The target is an antibiotic biosynthesis monooxygenase from Caldilineaceae, possibly a single domain of it. Its binding site consists mainly of a helical stretch and the loop that follows, with a few residues from near the N-terminus.

Target sequence: MYASIRKGAVNSESNIAEVVRAIETGAFPILRGIAGFESAYIVRGDNDTFVAISIFADRAAAEASNQLILDWLRQNLGPMLAGPPEVMVGQVMLQA

Starting antibody Fv: VH: EVQLVQSGAEVKKPGESLKISCKASGYDTDLKLVGWVRQMPGKGLEWMGIILVPFSFARYSPSFQGQVTISADKSISTAYLQWSSLKASDTAMYYCARLDDSINTFAYWGQGTLVTVSS VL: DIQMTQSPSSLSASVGDRVTITCQASQDENDLYNWYQQKPGKAPKLLIYDADKLQTGVPSRFSGSGSGTDFTLTISSLQPEDIATYYCQQVDFTGRATFGQGTKVEIK

Modelled complex:
């Protein structure tokens, strides 16, 4: 399994709860449409930060998700974010 | 095809309020990102700010923060630019522009609204 | 905010000449860099997006190049209908944008 991990922050004038709801209703359907999609998580961090984690069967699916989600974020939430999220893809080595 | 139709030219006096509009028409009227641009007579293009229409969330370039209000009504596919108290220095052409999702760039522009503020 | 410095501010060239306009960003933020044409009394028209991609319907004599902070618009053979002012533009991920000062192109 492979993970796509996106770390970002909301604009200080925006509401993180609204951003999370938009991701659930708009971005999660995109992820579910990618072959090999397993699961997704939105984790709230400190200081208006968030981490989005998406799990896929293989690396190609995880990498394909990155551009689709970055384009969606730019087009649908851009002004409400502090900037582009940092993106990482990695192999899932252990699961509990 | 997407078209943006702006409200007509305005002649105003200093101190008056004004709200100009930018309406999407044609095939796709689902506005998301709309920007506003000022062009003073004989001058270049100045980006004023942007609105994310579904959330009525506006951001402004620093020199326009507090000077104008950008708003929208998504039910009628319309974005607005407004002043509470016009100044002679607000005399300019004002354009709206819409993001083209396929290229992530402001490719669709309104025809412009000329605002003239004079005593 | 990023600043966009465009040069020259104006130029005059003959029909058929190669014309080059440059734009320099104050910082490299890996943003989108675009070129617009504005004819007198008209709204701006997109020519080039993302530094070097030609917009649909734009003549192939227009091209863009550059990366980092330095970007170039080239008109390979200037035509009479290319009389206009040209603007570079930076757009960031959040939809904020900045225009260059413009370059007025005239025919000798």

All structures and binding outcomes here come from computational prediction, not from measurement. Numbering is sequential along each chain. Binder residues carry the label VH or VL, and unlabelled residues belong to the target. Each design is compared with the parent sequence, meaning the best one so far.

Problem. How does the starting Fv respond to VH p.Phe55Gln + p.Leu99His?

Solution. Predicted affinity rises, and this design becomes the parent sequence. In CDR-H2, VH Gln55 keeps the contact with Met80 but exchanges Leu77 for Glu18, a plausible neighbor for a polar amide. In CDR-H3, VH His99 only grazes Gln75, against which the leucine packs. These contacts do not reveal which mutation helps.

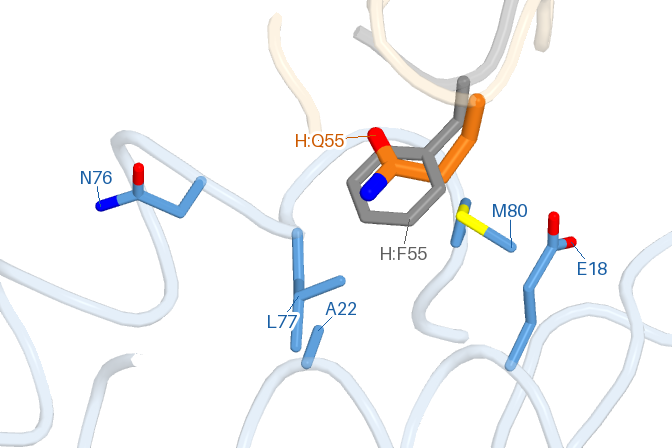
VH p.Phe55Gln near Glu18, Leu77 and Met80, with the old side chain gray, the new one orange and target residues blue. Each close-up shows one of several predicted models, with close polar atoms joined by dashes; the text counts only contacts that most of the models share.

Problem. What follows from VH p.Gln55Phe + VL p.Phe93Trp?

Solution. The design is expected to be a weaker binder and is set aside. VH Phe55 adds packing against Ala22 and Leu77. In CDR-L3, VL Trp93 reaches Gly78 but loses Leu70. Elsewhere, hydrogen bonds from VH Arg59 to Leu81 and from VH Asp101 to Gln75 disappear, so the larger indole may be shifting the whole interface.

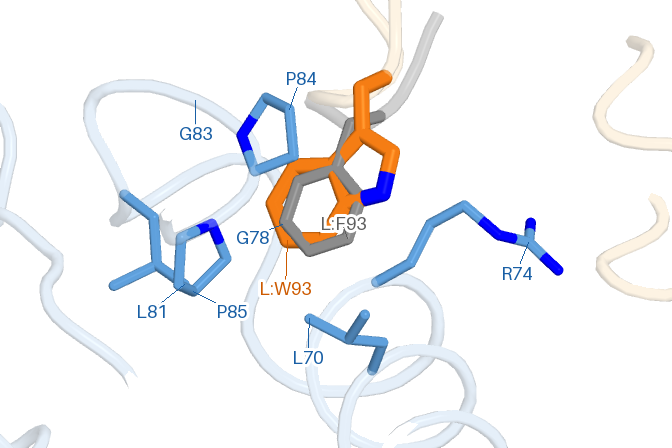
VL p.Phe93Trp with Leu70, Arg74, Gly78 and Pro84.

Problem. How does VH p.Asp101Asn + VL p.Leu32Ser + p.Phe93Tyr fare?

Solution. The calculation disfavors it, and the parent sequence stays. VL Ser32 hydrogen-bonds to Arg74 in place of the leucine's packing, and VL Tyr93 bonds to the backbone of Leu70 and Arg74 while losing Leu81. VH Asn101 keeps its backbone bond to Gln75 but stops packing there, and VL Asp92 loses its bond to Arg74. New polar contacts apparently fail to repay these losses.

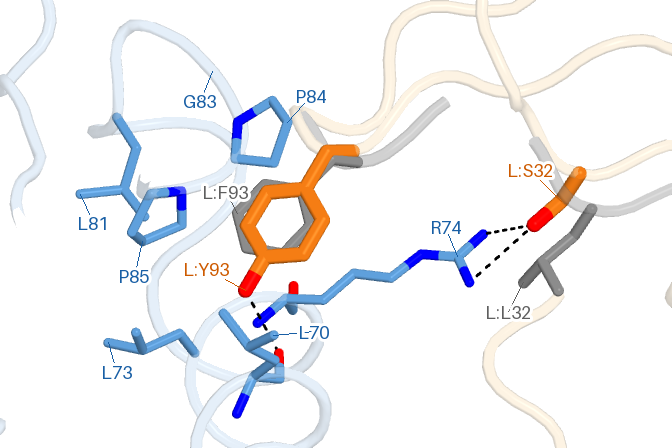
VL p.Leu32Ser + p.Phe93Tyr with Leu70, Arg74 and Leu81.

Problem. What is the effect of VH p.Gln55Phe + p.Phe57Lys + VL p.Asn30Met?

Solution. This combination is predicted to strengthen binding and is carried forward. VH Phe55 regains Leu77. VH Lys57 gives up much of the ring's packing, but keeps Met80 and hydrogen-bonds to the Glu13 backbone, placing a positive charge near an acidic residue. In CDR-L1, where the asparagine has no steady contact, VL Met30 packs against Pro84 and Val87 and makes a backbone hydrogen bond to Arg74. Covering that nonpolar patch may help, although no mutation is tested alone.

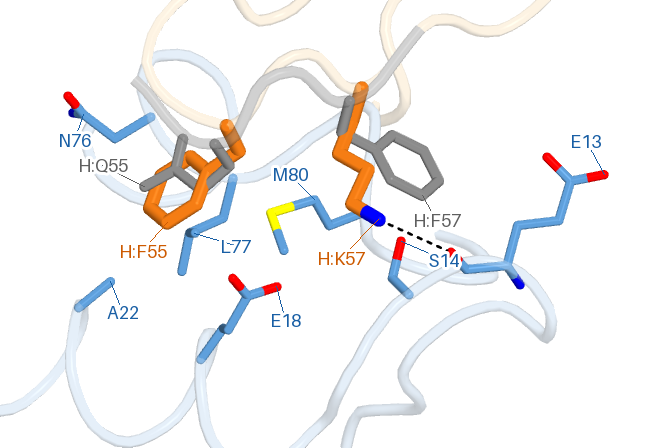
VH p.Gln55Phe + p.Phe57Lys with Glu13, Glu18, Leu77 and Met80.

Problem. What happens with VH p.Ile50Thr + VL p.Phe93Ser?

Solution. Predicted affinity falls sharply, so neither mutation is kept. VH position 50 only brushes Pro79 either way. VL Ser93 retains Leu70 and forms a backbone-to-backbone bond with Arg74, but abandons Leu73, Leu81, Pro84 and Pro85. Vacating this hydrophobic pocket is the likelier cause.

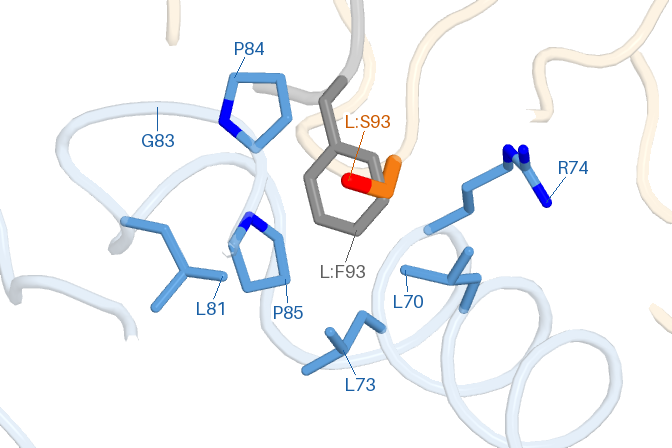
VL p.Phe93Ser with Leu70, Leu73, Leu81, Pro84 and Pro85.

Problem. How does VH p.Leu52Ile + p.Phe55Pro + VL p.Thr94Val compare?

Solution. It is strongly disfavored by the calculation and is dropped. VH Ile52 loses Met80, while VH Pro55 holds only Met80, releasing Glu18 and Leu77. VL Val94 adds Gly78 and Leu81, seemingly too little compensation. Proline lacks the ring's reach and may also distort CDR-H2.

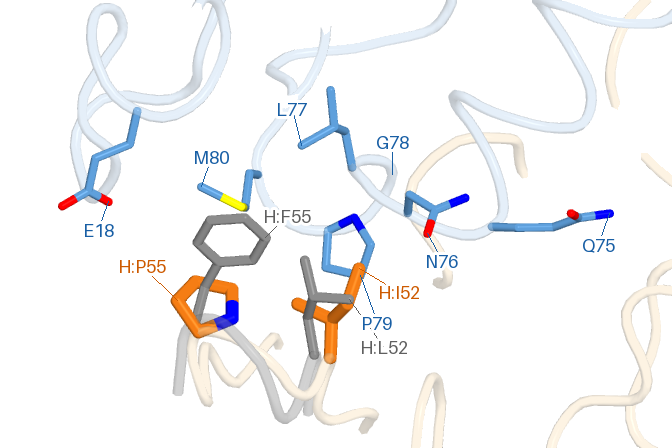
VH p.Leu52Ile + p.Phe55Pro with Glu18, Leu77, Pro79 and Met80.

Problem. What does VH p.Lys57His + p.His99Leu do?

Solution. The pair is predicted to weaken binding, leaving the parent sequence in place. Yet VH His57 packs against Glu13, Ser14, Pro79 and Met80 and hydrogen-bonds to Ser14 and the Pro79 backbone, while VH Leu99 restores packing on Gln75. The richer contacts do not explain the result. Losing lysine's charge and its bond to Glu13 is one possibility.

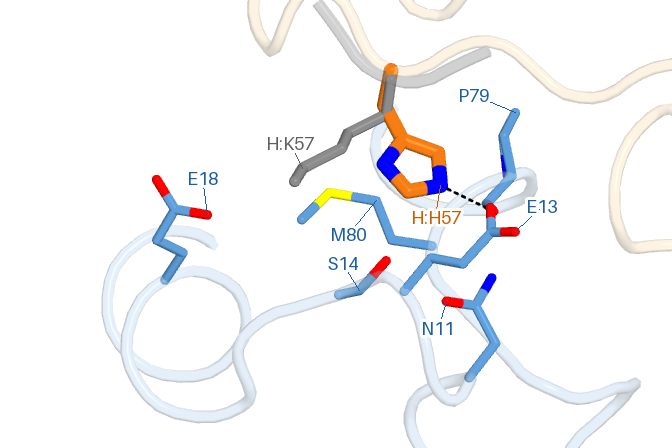
VH p.Lys57His with Glu13, Ser14, Pro79 and Met80.

Problem. What is expected of VH p.Phe55Pro + p.Asn104Tyr?

Solution. A much weaker binder is expected, and the design is discarded. VH Pro55 again loses Glu18 and Leu77. In CDR-H3, VH Tyr104 rests against Asp71 and Gln75 without the hydrogen bonds that asparagine's compact amide makes to them. VH Lys32 also loses Asn76. Either mutation could be costly, though proline here has now accompanied a large setback twice.

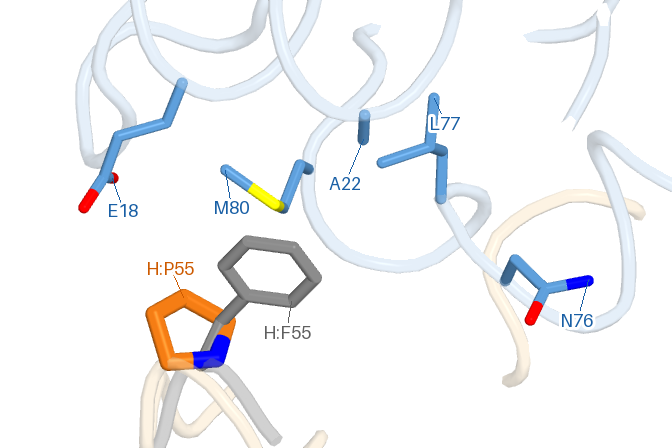
VH p.Phe55Pro with Glu18, Leu77 and Met80.

Problem. Where does VH p.Leu52Arg + p.Asp101Ser + VL p.Leu32Lys lead?

Solution. Predicted affinity drops steeply, and the parent sequence stands. No reliable complex emerges, so only the old contacts can be read. VH Leu52 sits against Asn76, Leu77, Pro79 and Met80, a largely nonpolar surface unlikely to welcome arginine. VL Lys32 would put a positive charge beside Arg74, and VH Ser101 might weaken the packing on Gln75.

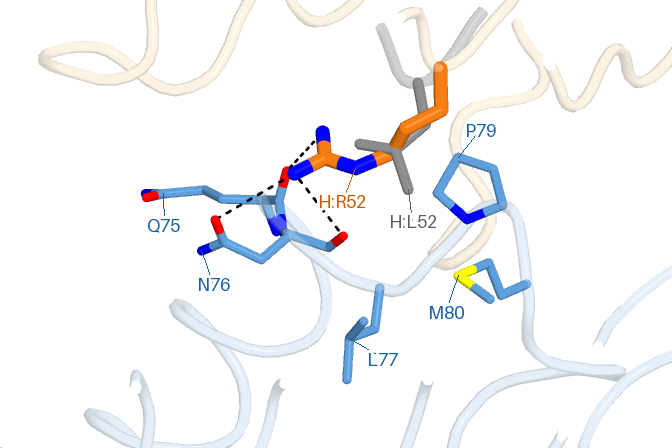
VH p.Leu52Arg with Asn76, Leu77, Pro79 and Met80.

Problem. How does the calculation treat VH p.Leu52Ile + p.Asn104Pro + VL p.Asp31Thr?

Solution. It disfavors the design, which is not kept. VH Ile52 loses Asn76 this time, as does VH Lys32. VH Pro104 touches Gln75 but cannot reproduce the amide's hydrogen bonds to Asp71 and Gln75. VL Thr31 loses a marginal contact with Arg74. A looser hold on the helix's polar residues may account for the decline.

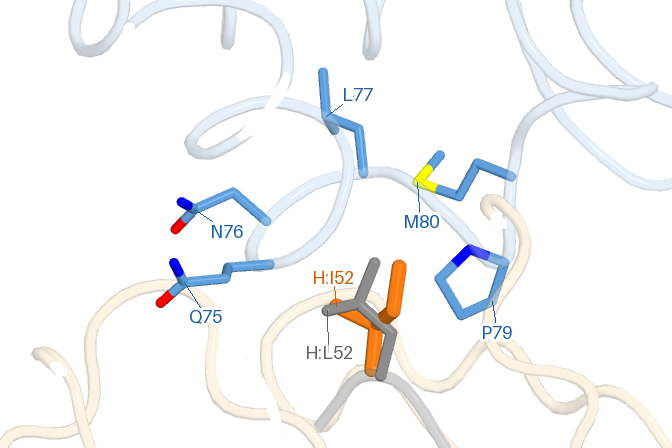
VH p.Leu52Ile with Asn76, Leu77, Pro79 and Met80.

Problem. What results from VH p.Lys32His + p.Leu33Ala + p.Arg59His?

Solution. The design is expected to be a far weaker binder and is abandoned, with no dependable binding pose. In the parent sequence, CDR-H1 uses VH Lys32 to hydrogen-bond to Asn76 and VH Leu33 to pack against Gln75 and Pro79. VH Arg59 lies on Pro79 and bonds to the Leu81 backbone. Each replacement is shorter and may fall short of these partners.

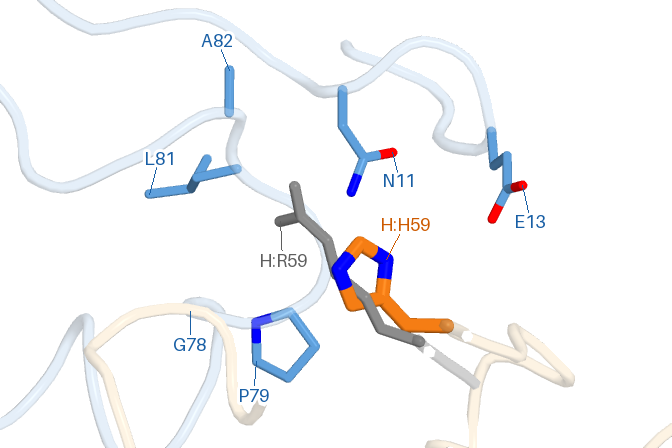
VH p.Arg59His with Pro79 and Leu81.

Problem. How does VH p.Leu52Asn + VL p.Phe93Trp perform?

Solution. It is predicted to weaken binding greatly and is rejected. The Fv cannot be placed with confidence. The earlier design containing VL Trp93 still has a defined pose, which casts suspicion on VH Asn52, a polar amide facing Leu77, Pro79 and Met80. The backgrounds differ, however, so this remains an inference.

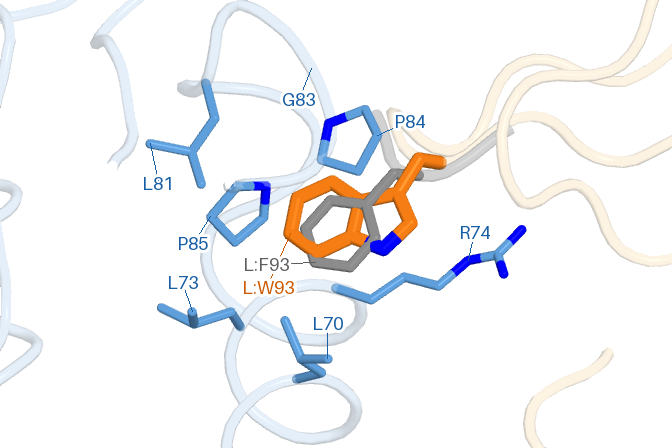
VL p.Phe93Trp with Leu73, Leu81, Pro84 and Pro85.

Problem. What changes with VL p.Met30Phe + p.Asp92Ile + p.Phe93Trp?

Solution. Predicted affinity falls, and the parent sequence is retained. VL Phe30 gains Leu70 but loses Val87, VL Ile92 lacks the aspartate's backbone bond to Arg74, and VL Trp93 again gives up Leu70. VH Arg59 gains a salt bridge with Glu13 and moves its backbone partner from Leu81 to Pro79. The enlarged rings may crowd each other.

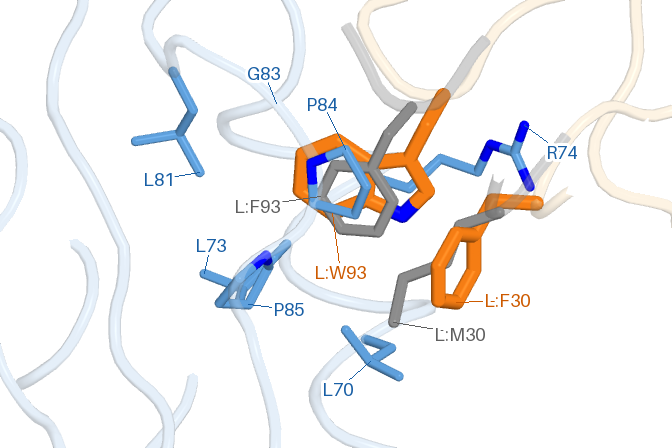
VL p.Met30Phe + p.Phe93Trp with Leu70, Arg74 and Pro84.

Problem. What comes of VH p.Thr105Ser + VL p.Asp28Gly?

Solution. The design is favored by the calculation and becomes the parent sequence. Neither position, in CDR-H3 and CDR-L1 respectively, touches the target steadily before or after, so contacts offer no explanation. Smaller residues might let these loops settle more comfortably.

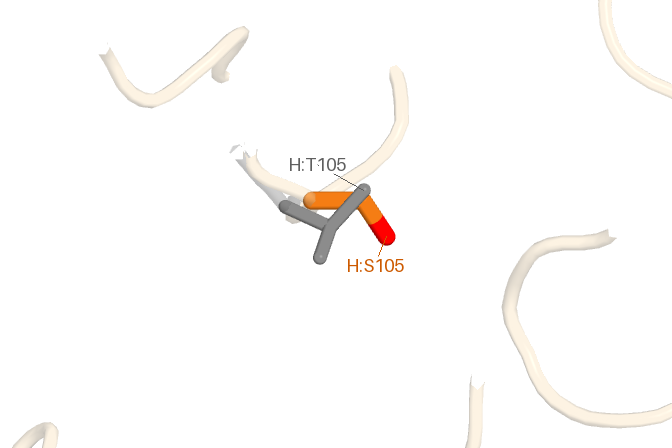
VH p.Thr105Ser, with no target residue close enough to be drawn.

Problem. What is the outcome of VL p.Asp92Glu + p.Phe93Glu?

Solution. Predicted affinity falls drastically, no credible pose is found, and the design is dropped. VL Asp92 has only a faint contact with Arg74 in this parent sequence, whereas VL Phe93 fills the pocket lined by leucines and prolines. Burying a carboxylate there is probably costly, even with Arg74 nearby.

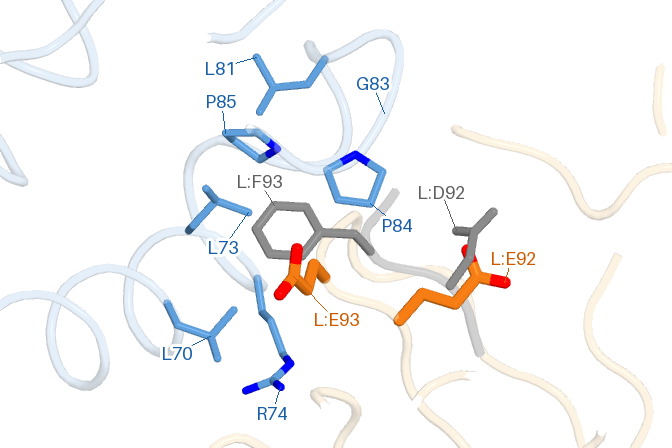
VL p.Asp92Glu + p.Phe93Glu with Leu70, Leu73, Arg74 and Leu81.

The best design overall carries VH p.Phe57Lys + p.Leu99His + p.Thr105Ser + VL p.Asp28Gly + p.Asn30Met, with VH Phe55 restored. It is expected to be a much stronger binder than the starting Fv, and its interface is modelled with confidence.

Final sequence: VH: EVQLVQSGAEVKKPGESLKISCKASGYDTDLKLVGWVRQMPGKGLEWMGIILVPFSKARYSPSFQGQVTISADKSISTAYLQWSSLKASDTAMYYCARHDDSINSFAYWGQGTLVTVSS VL: DIQMTQSPSSLSASVGDRVTITCQASQGEMDLYNWYQQKPGKAPKLLIYDADKLQTGVPSRFSGSGSGTDFTLTISSLQPEDIATYYCQQVDFTGRATFGQGTKVEIK

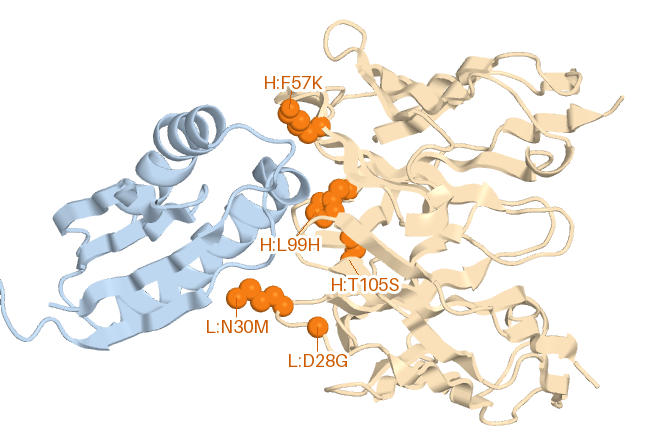
The final complex, with the target pale blue, the binder pale orange and side chains that differ from the start as orange spheres.

Against this target, the predictions favor well-fitted hydrophobic side chains on two patches. VL Phe93 occupies the pocket of Leu70, Leu73, Leu81, Pro84 and Pro85, with VL Met30 extending to Val87. VH Leu33, Leu52 and Phe55 cover the surface around Leu77, Pro79 and Met80, although glutamine is tolerated at VH position 55. Polar partners complete the interface: VH Asn104 for Asp71 and Gln75, the VH Asp101 backbone for Gln75, VH Lys32 for Asn76, and the long, basic VH Lys57 and Arg59 for the backbone of Glu13 and Leu81.

Because mutations come in groups, individual effects remain uncertain. Still, the predictions argue against replacing VL Phe93 or VH Leu52, especially with polar or charged residues, against proline at VH position 55, and against giving up the hydrogen bonds of VH Asn104.